Client: This site is awkward chemically. A greasy stretch of loop and strand lies beside lysines and arginines, so a binder must cover oily surface without stranding its own charges, and satisfy the polar groups in between. The target is the PurS subunit of bacterial phosphoribosylformylglycinamidine synthase, possibly one domain of it.
Target sequence: MKEFKVKVEVRLKPVVLDPQGKSVLSALANLGFEEVHDARVGKLIELRIKDGSAEGVRNRVDEMCRKLLSNPVIEDFVVNIEE
Starting design, a 94-residue minibinder: GEEEEEVLSLEEIKEAIIFDIKFYAVVLGEDLDYLIEMVENASLETLEEVINEVFSRLDEAVREVLNSEYLLFRISMERELYKALLKALKEALQ

Consultant: One caution first: every structure here is computed, and so is every verdict on binding, which rests on a structure prediction model's scoring of the interface. Nothing is measured. Each candidate is compared with the running best, which for now is the starting design.

Client: Take Leu8→Lys + Leu81→Ala. The binder's Leu8, in a loop, lightly meets target Val16 and Ile74; its Leu81, on helix 4, sits against target Pro19. Is this variant predicted to be the better binder?

Consultant: No, it is predicted far worse, and the starting design stays the running best. The model settles on no reliable pose, so there are no new contacts to read. Plausibly, a charge near oily residues and a smaller side chain at Pro19 both hurt, but the pair can't be separated.

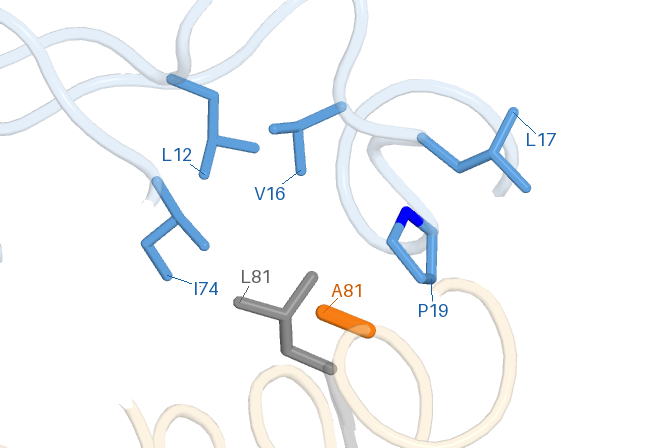
Leu81→Ala in close-up, with the old side chain gray, the new one orange and target residues Leu12, Val16, Leu17, Pro19 and Ile74 blue. Each close-up shows one of several predicted models, with close polar atoms joined by dashes; the text counts only contacts that most of the models share.

Client: Next, Glu2→Ser + Ala16→Phe + Phe23→Asn + Tyr82→Phe. Binder Glu2 has no steady contact. On helix 1, Ala16 makes a backbone hydrogen bond to target Asn71 and lies against Val73, while Phe23 covers target Leu68. Tyr82, on helix 4, hydrogen-bonds to Asn71 and covers Ile74. Better binder, worse binder, or equivalent?

Consultant: Worse binder, by prediction; the running best is unchanged. The pose shifts. Ser2 gains hydrogen bonds to target Pro14 and Asp38, and Phe16 covers Val73 and Ile74 but loses the bond to Asn71. Asn23 and Phe82 keep only glancing contacts. One likely factor is that Phe82 has no hydroxyl with which to bond Asn71.

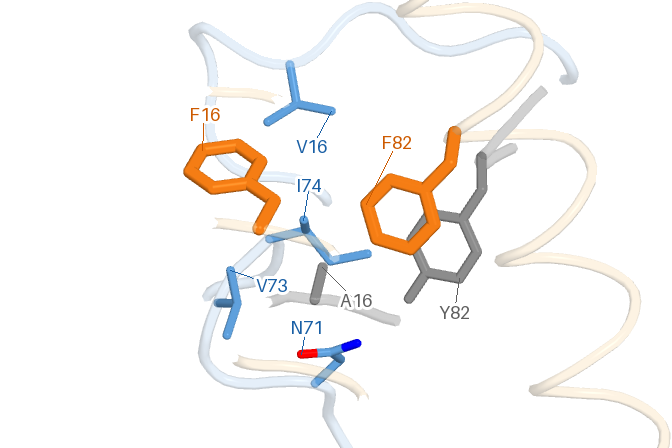
Ala16→Phe and Tyr82→Phe beside target residues Val16, Asn71, Val73 and Ile74.

Client: Then Glu15→Trp + Ala16→Leu + Glu80→Asp + Leu85→Arg. Binder Glu15 rests on target Val73, and Ala16 does as before. On helix 4, Glu80 lies against Pro19 and Leu85 covers Val16 and Leu17. Is predicted binding lost?

Consultant: Yes, predicted binding declines sharply, and the running best stands. Again no trustworthy pose emerges. Arg85 would bring a positive charge to the oily Val16 and Leu17, a plausible contributor among four edits.

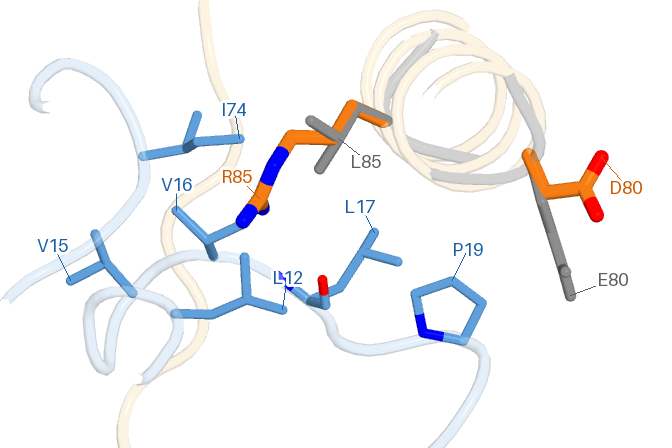
Leu85→Arg and Glu80→Asp, with the variant laid onto the earlier design's pose, beside target residues Leu12, Val15, Val16, Leu17, Pro19 and Ile74.

Client: Suppose the running best acquires Glu4→Tyr + Tyr82→Glu + Leu85→Glu. Binder Glu4, in the loop, brushes target Pro14 and Val15; Tyr82 and Leu85 have the roles already described. Which direction would predicted binding move?

Consultant: Downward, most likely, and a long way, so nothing is carried forward. The model offers no dependable pose. The likely trouble is negative charge facing nonpolar Ile74, Val16 and Leu17, though Tyr4 can't be cleared.

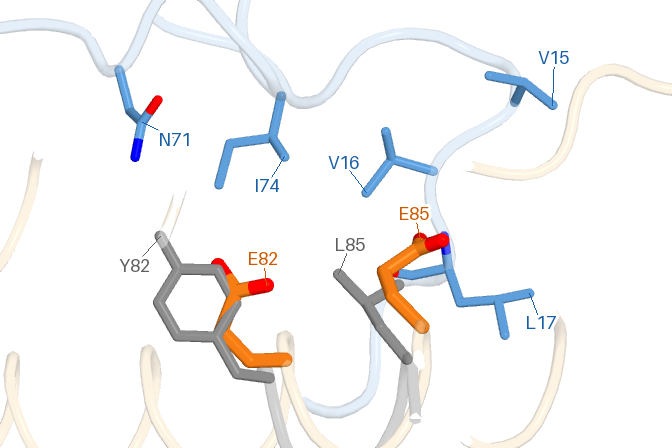
Leu85→Glu and Tyr82→Glu beside target residues Val15, Val16, Leu17, Asn71 and Ile74.

Client: Now Glu5→Tyr + Glu15→Lys + Ala88→Gln. Binder Glu5, in the loop, lies against target Leu17 and forms salt bridges with Lys22 and Arg40. Glu15 rests on Val73, and Ala88, on helix 4, grazes Leu17. Is this predicted to be the better binder?

Consultant: Yes, predicted far better, and it becomes the running best. Tyr5 gives up the salt bridges and covers target Val15, Val16 and Leu17. Lys15 meets Val73 only lightly, and Gln88 still grazes Leu17. An aromatic ring probably suits this oily stretch better than a charge does, but the three edits arrive together.

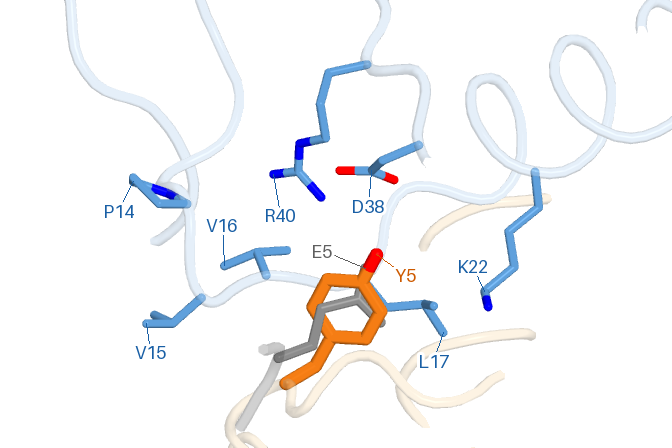
Glu5→Tyr beside target residues Pro14, Val15, Val16, Leu17, Lys22, Asp38 and Arg40.

Client: From there, Tyr5→Met + Phe19→Met + Met77→Asn + Gln88→Trp. Binder Phe19, on helix 1, covers target Ser70, Asn71 and Pro72; Met77, on helix 4, sits on Gln20. Tyr5 and Gln88 are as you just described. Better, worse, or equivalent?

Consultant: Worse binder, by a wide predicted margin; the running best holds. There is no reliable pose to inspect. Losing the aromatic rings at 5 and 19 may matter, but no single edit can be blamed.

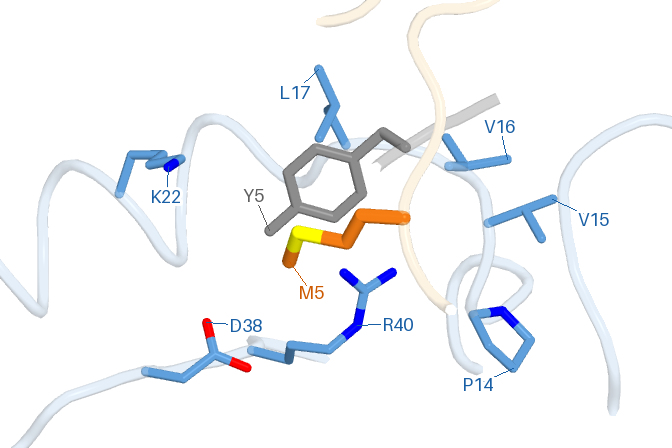
Tyr5→Met beside target residues Pro14, Val15, Val16, Leu17, Lys22, Asp38 and Arg40.

Client: Consider Glu6→Ile + Glu12→Thr + Lys15→Thr + Leu81→Phe. Binder Glu6, in the loop, pairs backbone to backbone with target Val15 and lies against it. Glu12 and Lys15 touch Val73 lightly, and Leu81 covers Pro19. Is predicted binding lost?

Consultant: Yes, it declines steeply, and the edits are dropped. Yet Phe81 reaches target Leu12, Val16 and Ile74 as well as Pro19, Thr15 sits more firmly on Val73, and Ile6 keeps the contacts of Glu6. Binder Tyr82 does lose its cover of Ile74, perhaps crowded by the bulkier Phe81. That alone hardly explains so large a drop.

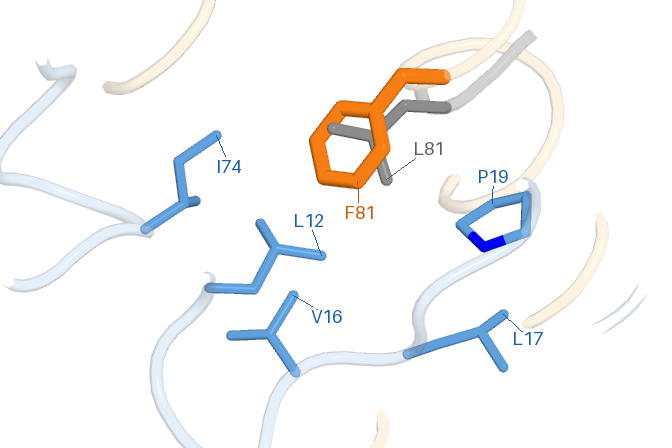
Leu81→Phe beside target residues Leu12, Val16, Leu17, Pro19 and Ile74.

Client: If the running best takes on Glu12→Gln + Leu85→Met, which way does predicted binding go? Here binder Glu12 grazes target Val73, and Leu85 lightly meets Val16 and Leu17.

Consultant: Downward, most likely, so the running best stays. Gln12 grazes Val73 just as before, and Met85 settles more firmly on target Leu17 and Ile74. These contacts don't explain the decline.

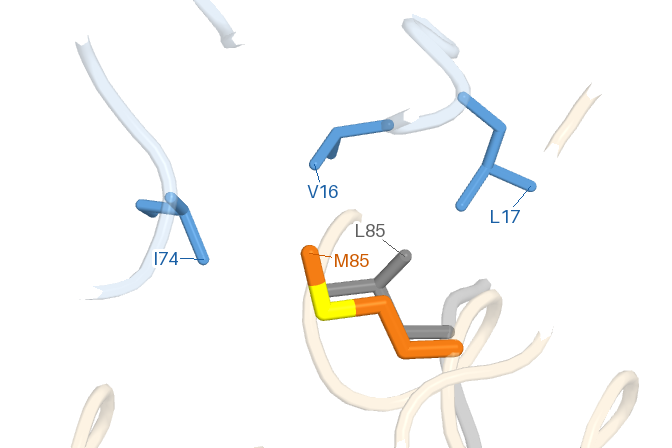
Leu85→Met beside target residues Val16, Leu17 and Ile74.

Client: What about Tyr5→Glu + Phe19→Trp? Binder Tyr5 covers target Val15, Val16 and Leu17, and Phe19 covers Ser70, Asn71 and Pro72. Is it predicted to be better?

Consultant: No, predicted far worse, and not adopted. Trp19 extends to target Lys67 and Leu68, Leu85 gains Val16, and binder Arg74 moves off the similarly charged Lys43. Glu5, however, keeps only a slight contact with Val15. Swapping an aromatic for a charge there is the likelier cost, though Trp19 isn't tested alone.

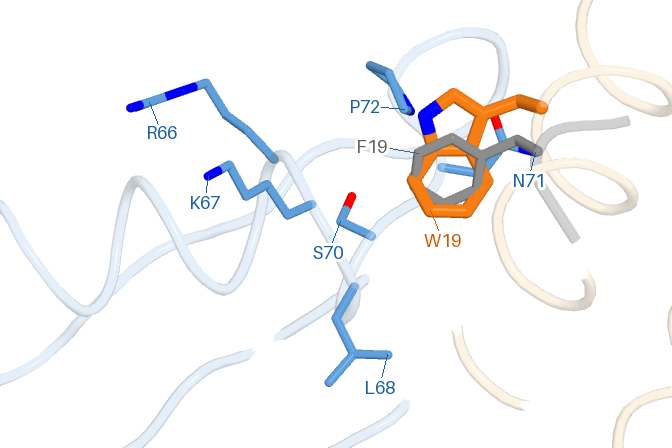
Phe19→Trp beside target residues Arg66, Lys67, Leu68, Ser70, Asn71 and Pro72.

Client: And Glu3→Leu + Tyr5→Glu + Glu12→Ser + Phe19→Leu? Binder Glu3, in the loop, sits near target Asp38, also negative. Tyr5, Glu12 and Phe19 are as before. Better, worse, or equivalent?

Consultant: Worse binder, with a large predicted loss; the running best remains. The pose shifts. Leu3 and Glu5 hold no steady contact, Ser12 still grazes Val73, and Leu19 keeps Asn71 and Pro72 but not Ser70. Binder Glu4 and Val7 move onto target Val15 while Glu6 loses its pairing there, and Leu81 trades Pro19 for Leu12. Losing the ring at 5 plausibly loosens the loop.

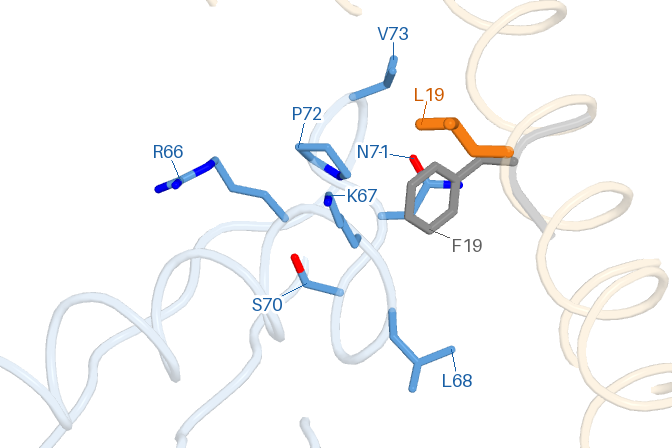
Phe19→Leu beside target residues Arg66, Lys67, Leu68, Ser70, Asn71, Pro72 and Val73.

Client: Try Glu6→Lys + Met77→Asn + Glu78→Gln + Glu80→Ala. Binder Glu6 pairs with target Val15, Met77 sits on Gln20, Glu78, also on helix 4, has no steady contact, and Glu80 lies against Pro19. Is predicted binding lost?

Consultant: No, it is gained, and this is the new running best. Lys6 keeps the backbone pairing and the cover of Val15. Asn77 stays against Gln20 and adds a hydrogen bond, a sensible match of polar groups. Gln78 remains without contact, and Ala80 only skims Pro19. Credit is shared: Asn77 also appears in an earlier, far weaker combination.

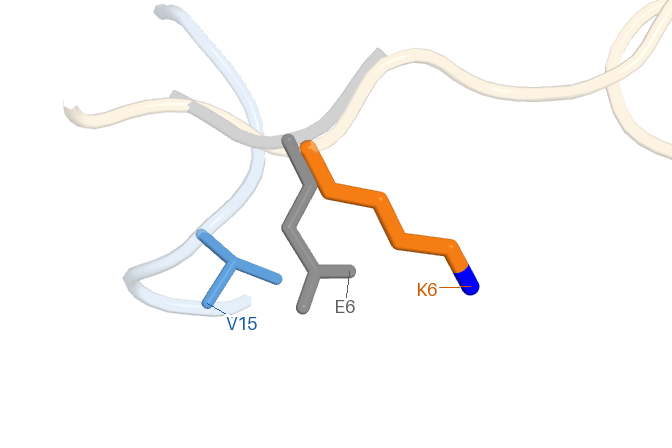
Glu6→Lys beside target residue Val15.

Client: Give this running best Lys15→Arg + Leu81→Ala. Binder Lys15 now sits squarely on target Val73, and Leu81 covers Pro19. Which direction for predicted binding?

Consultant: Downward, most likely, so both edits are left out. Arg15 meets Val73 only lightly, while Ala81 still rests on Pro19. Alanine's smaller size may leave that oily area less well filled, but the two effects are not isolated.

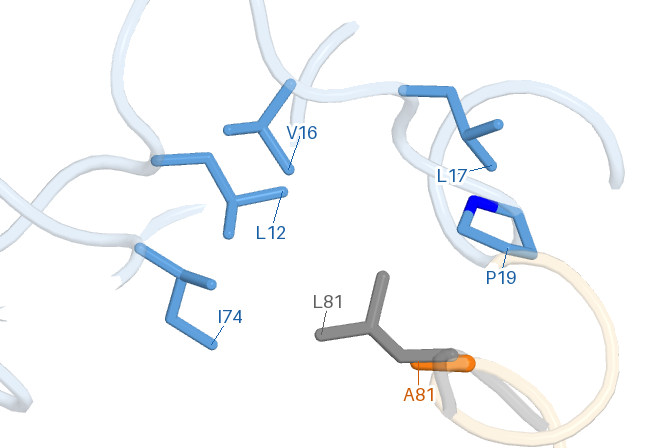
Leu81→Ala beside target residues Leu12, Val16, Leu17, Pro19 and Ile74.

Client: Next is Lys6→His + Phe19→Trp + Arg74→Lys. Binder Lys6 pairs with target Val15. Phe19 now spans Lys67, Leu68, Ser70, Asn71 and Pro72. Arg74, on helix 4, sits near target Lys43, an unfavorable match of charges. Is this the better binder by prediction?

Consultant: No, predicted far worse, and the running best stands. All three new residues keep the contacts of the old ones, including Lys74's awkward closeness to Lys43. The losses fall elsewhere: binder Asn77 drops its hydrogen bond to Gln20, and Leu85 comes off Leu17. Why these edits would cause that is unclear.

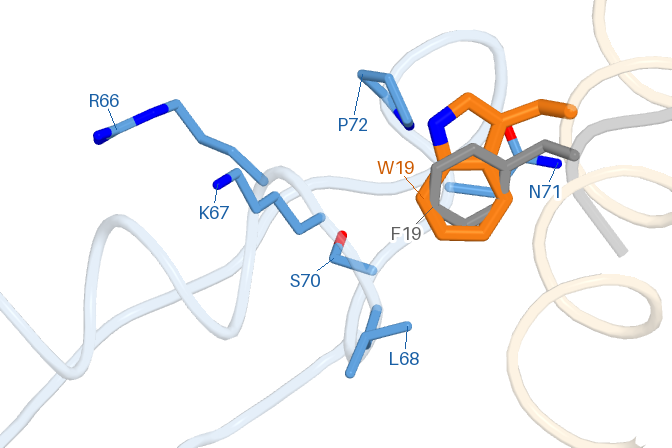
Phe19→Trp beside target residues Arg66, Lys67, Leu68, Ser70, Asn71 and Pro72.

Client: Then Lys6→Ala + Glu12→Gln + Lys15→Arg + Phe19→Tyr. Binder Lys6 pairs with target Val15, Glu12 grazes Val73, Lys15 sits on Val73, and Phe19 has the broad span just described. Better, worse, or equivalent?

Consultant: Worse binder, again by a large predicted margin, so no change. Ala6 and Gln12 keep the earlier contacts, and Arg15 meets Val73 only lightly. Tyr19 holds just Asn71 and Pro72, perhaps because its added hydroxyl is less at home beside nonpolar Leu68.

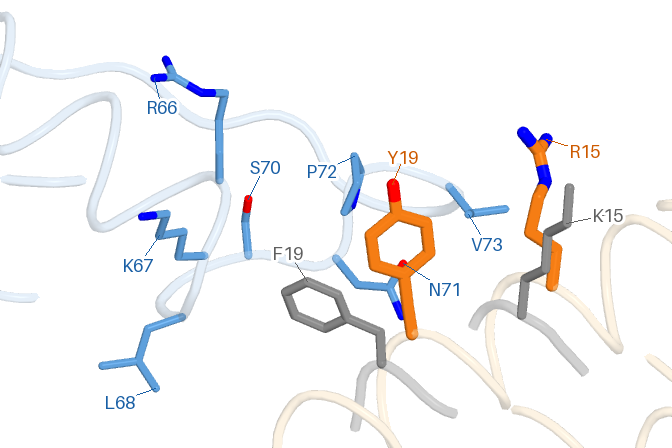
Phe19→Tyr and Lys15→Arg beside target residues Arg66, Lys67, Leu68, Ser70, Asn71, Pro72 and Val73.

Client: Now Tyr5→His + Leu8→Phe + Ala16→Leu + Tyr82→Phe. Binder Tyr5 covers target Val15, Val16 and Leu17, and Leu8 lightly meets Val16, Val73 and Ile74. Ala16 and Tyr82 both hydrogen-bond to Asn71, with Ala16 on Val73 and Tyr82 on Ile74. Is predicted binding lost?

Consultant: Yes, it falls a long way, and the running best is kept. His5 holds the same residues, Phe8 covers Val16, and Leu16 covers Val73 and Ile74 without the bond to Asn71. Arg74 gains a hydrogen bond to the backbone of Leu68, and Ala84 settles on Pro19. But Phe82 has no steady contact, and binder Phe19 retreats from Lys67, Leu68 and Ser70. Phe82's missing hydroxyl probably contributes.

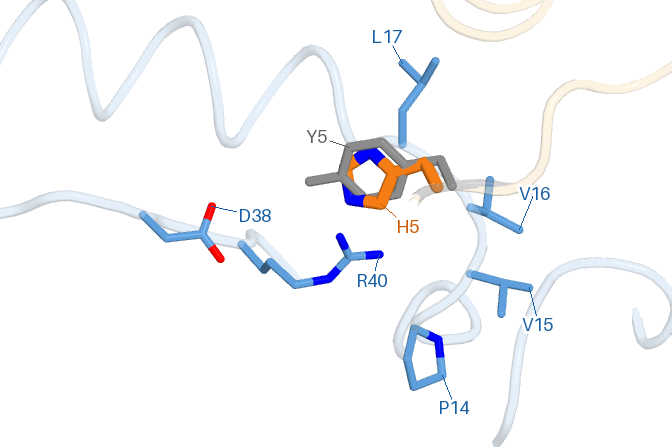
Tyr5→His beside target residues Pro14, Val15, Val16, Leu17, Asp38 and Arg40.

Client: Suppose it acquires Leu32→Phe + Glu69→Lys. Binder Leu32 is in a loop and Glu69 on helix 4, and neither has a steady target contact. Which way would predicted binding move?

Consultant: Upward, most likely, and the pair is carried forward. Phe32 and Lys69 make no steady target contact either, so the interface doesn't explain the gain. An indirect effect through the binder's own fold is possible but not shown.

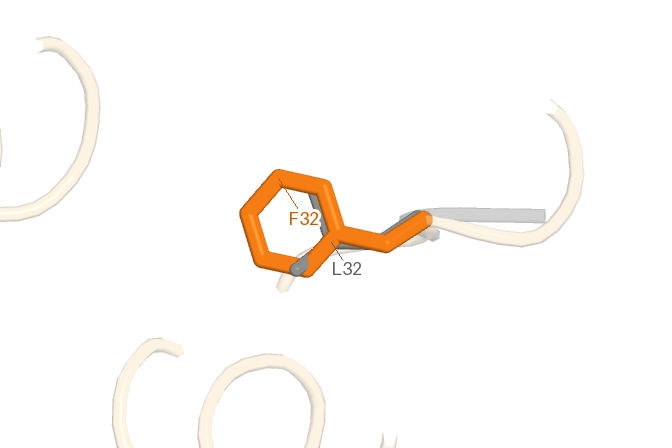
Leu32→Phe in close-up, with no target residue near enough to be drawn.

Client: Where does that leave the design?

Consultant: That last candidate is the best overall, predicted far better than the starting design.
Best design: GEEEYKVLSLEEIKKAIIFDIKFYAVVLGEDFDYLIEMVENASLETLEEVINEVFSRLDEAVREVLNSKYLLFRISNQRALYKALLKQLKEALQ

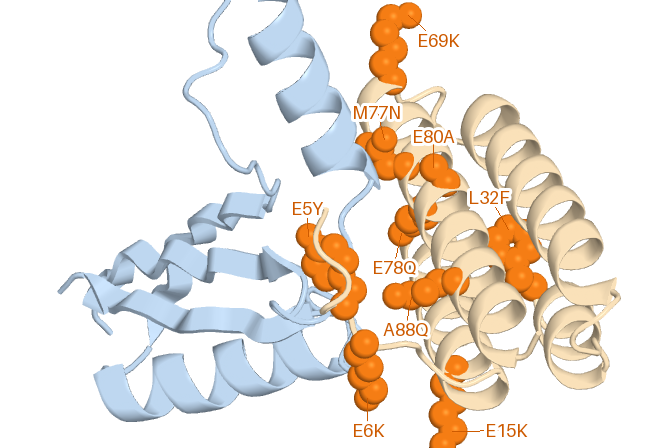
The whole complex, target pale blue and binder pale orange, with side chains that differ from the starting design as orange spheres.

Client: So what does this target want from a binder?

Consultant: The predictions favor an aromatic anchor at each end. Tyr5 covers target Val15, Val16 and Leu17, and every set replacing it with Met, Glu or His is predicted far worse. Phe19 lies along Lys67 to Pro72, and sets with Met, Trp, Leu or Tyr there fare equally badly, even when Trp keeps the contacts. Between them, Asn71 wants hydrogen bonds: one from the backbone at Ala16, where Phe and Leu appear only in losing sets, and one from Tyr82, where Phe and Glu do no better.

On helix 4, the predictions favor leucine at 81 and 85, against Pro19 and Leu17. Ala or Phe at 81, and Arg, Glu or Met at 85, all come in weaker sets. Asn77 suits polar Gln20, though only in the right company. At 6, the backbone pairing with Val15 survives every side chain tried in a confident pose except when the whole loop shifts, and Lys is the one carried forward. Lys15 on Val73 is favored over the Arg and Thr sets.

Avoid charges facing Val16, Leu17 and Ile74, and don't assume that a bigger side chain with more contacts helps. Since most edits travel in groups, treat these as leanings, not proofs.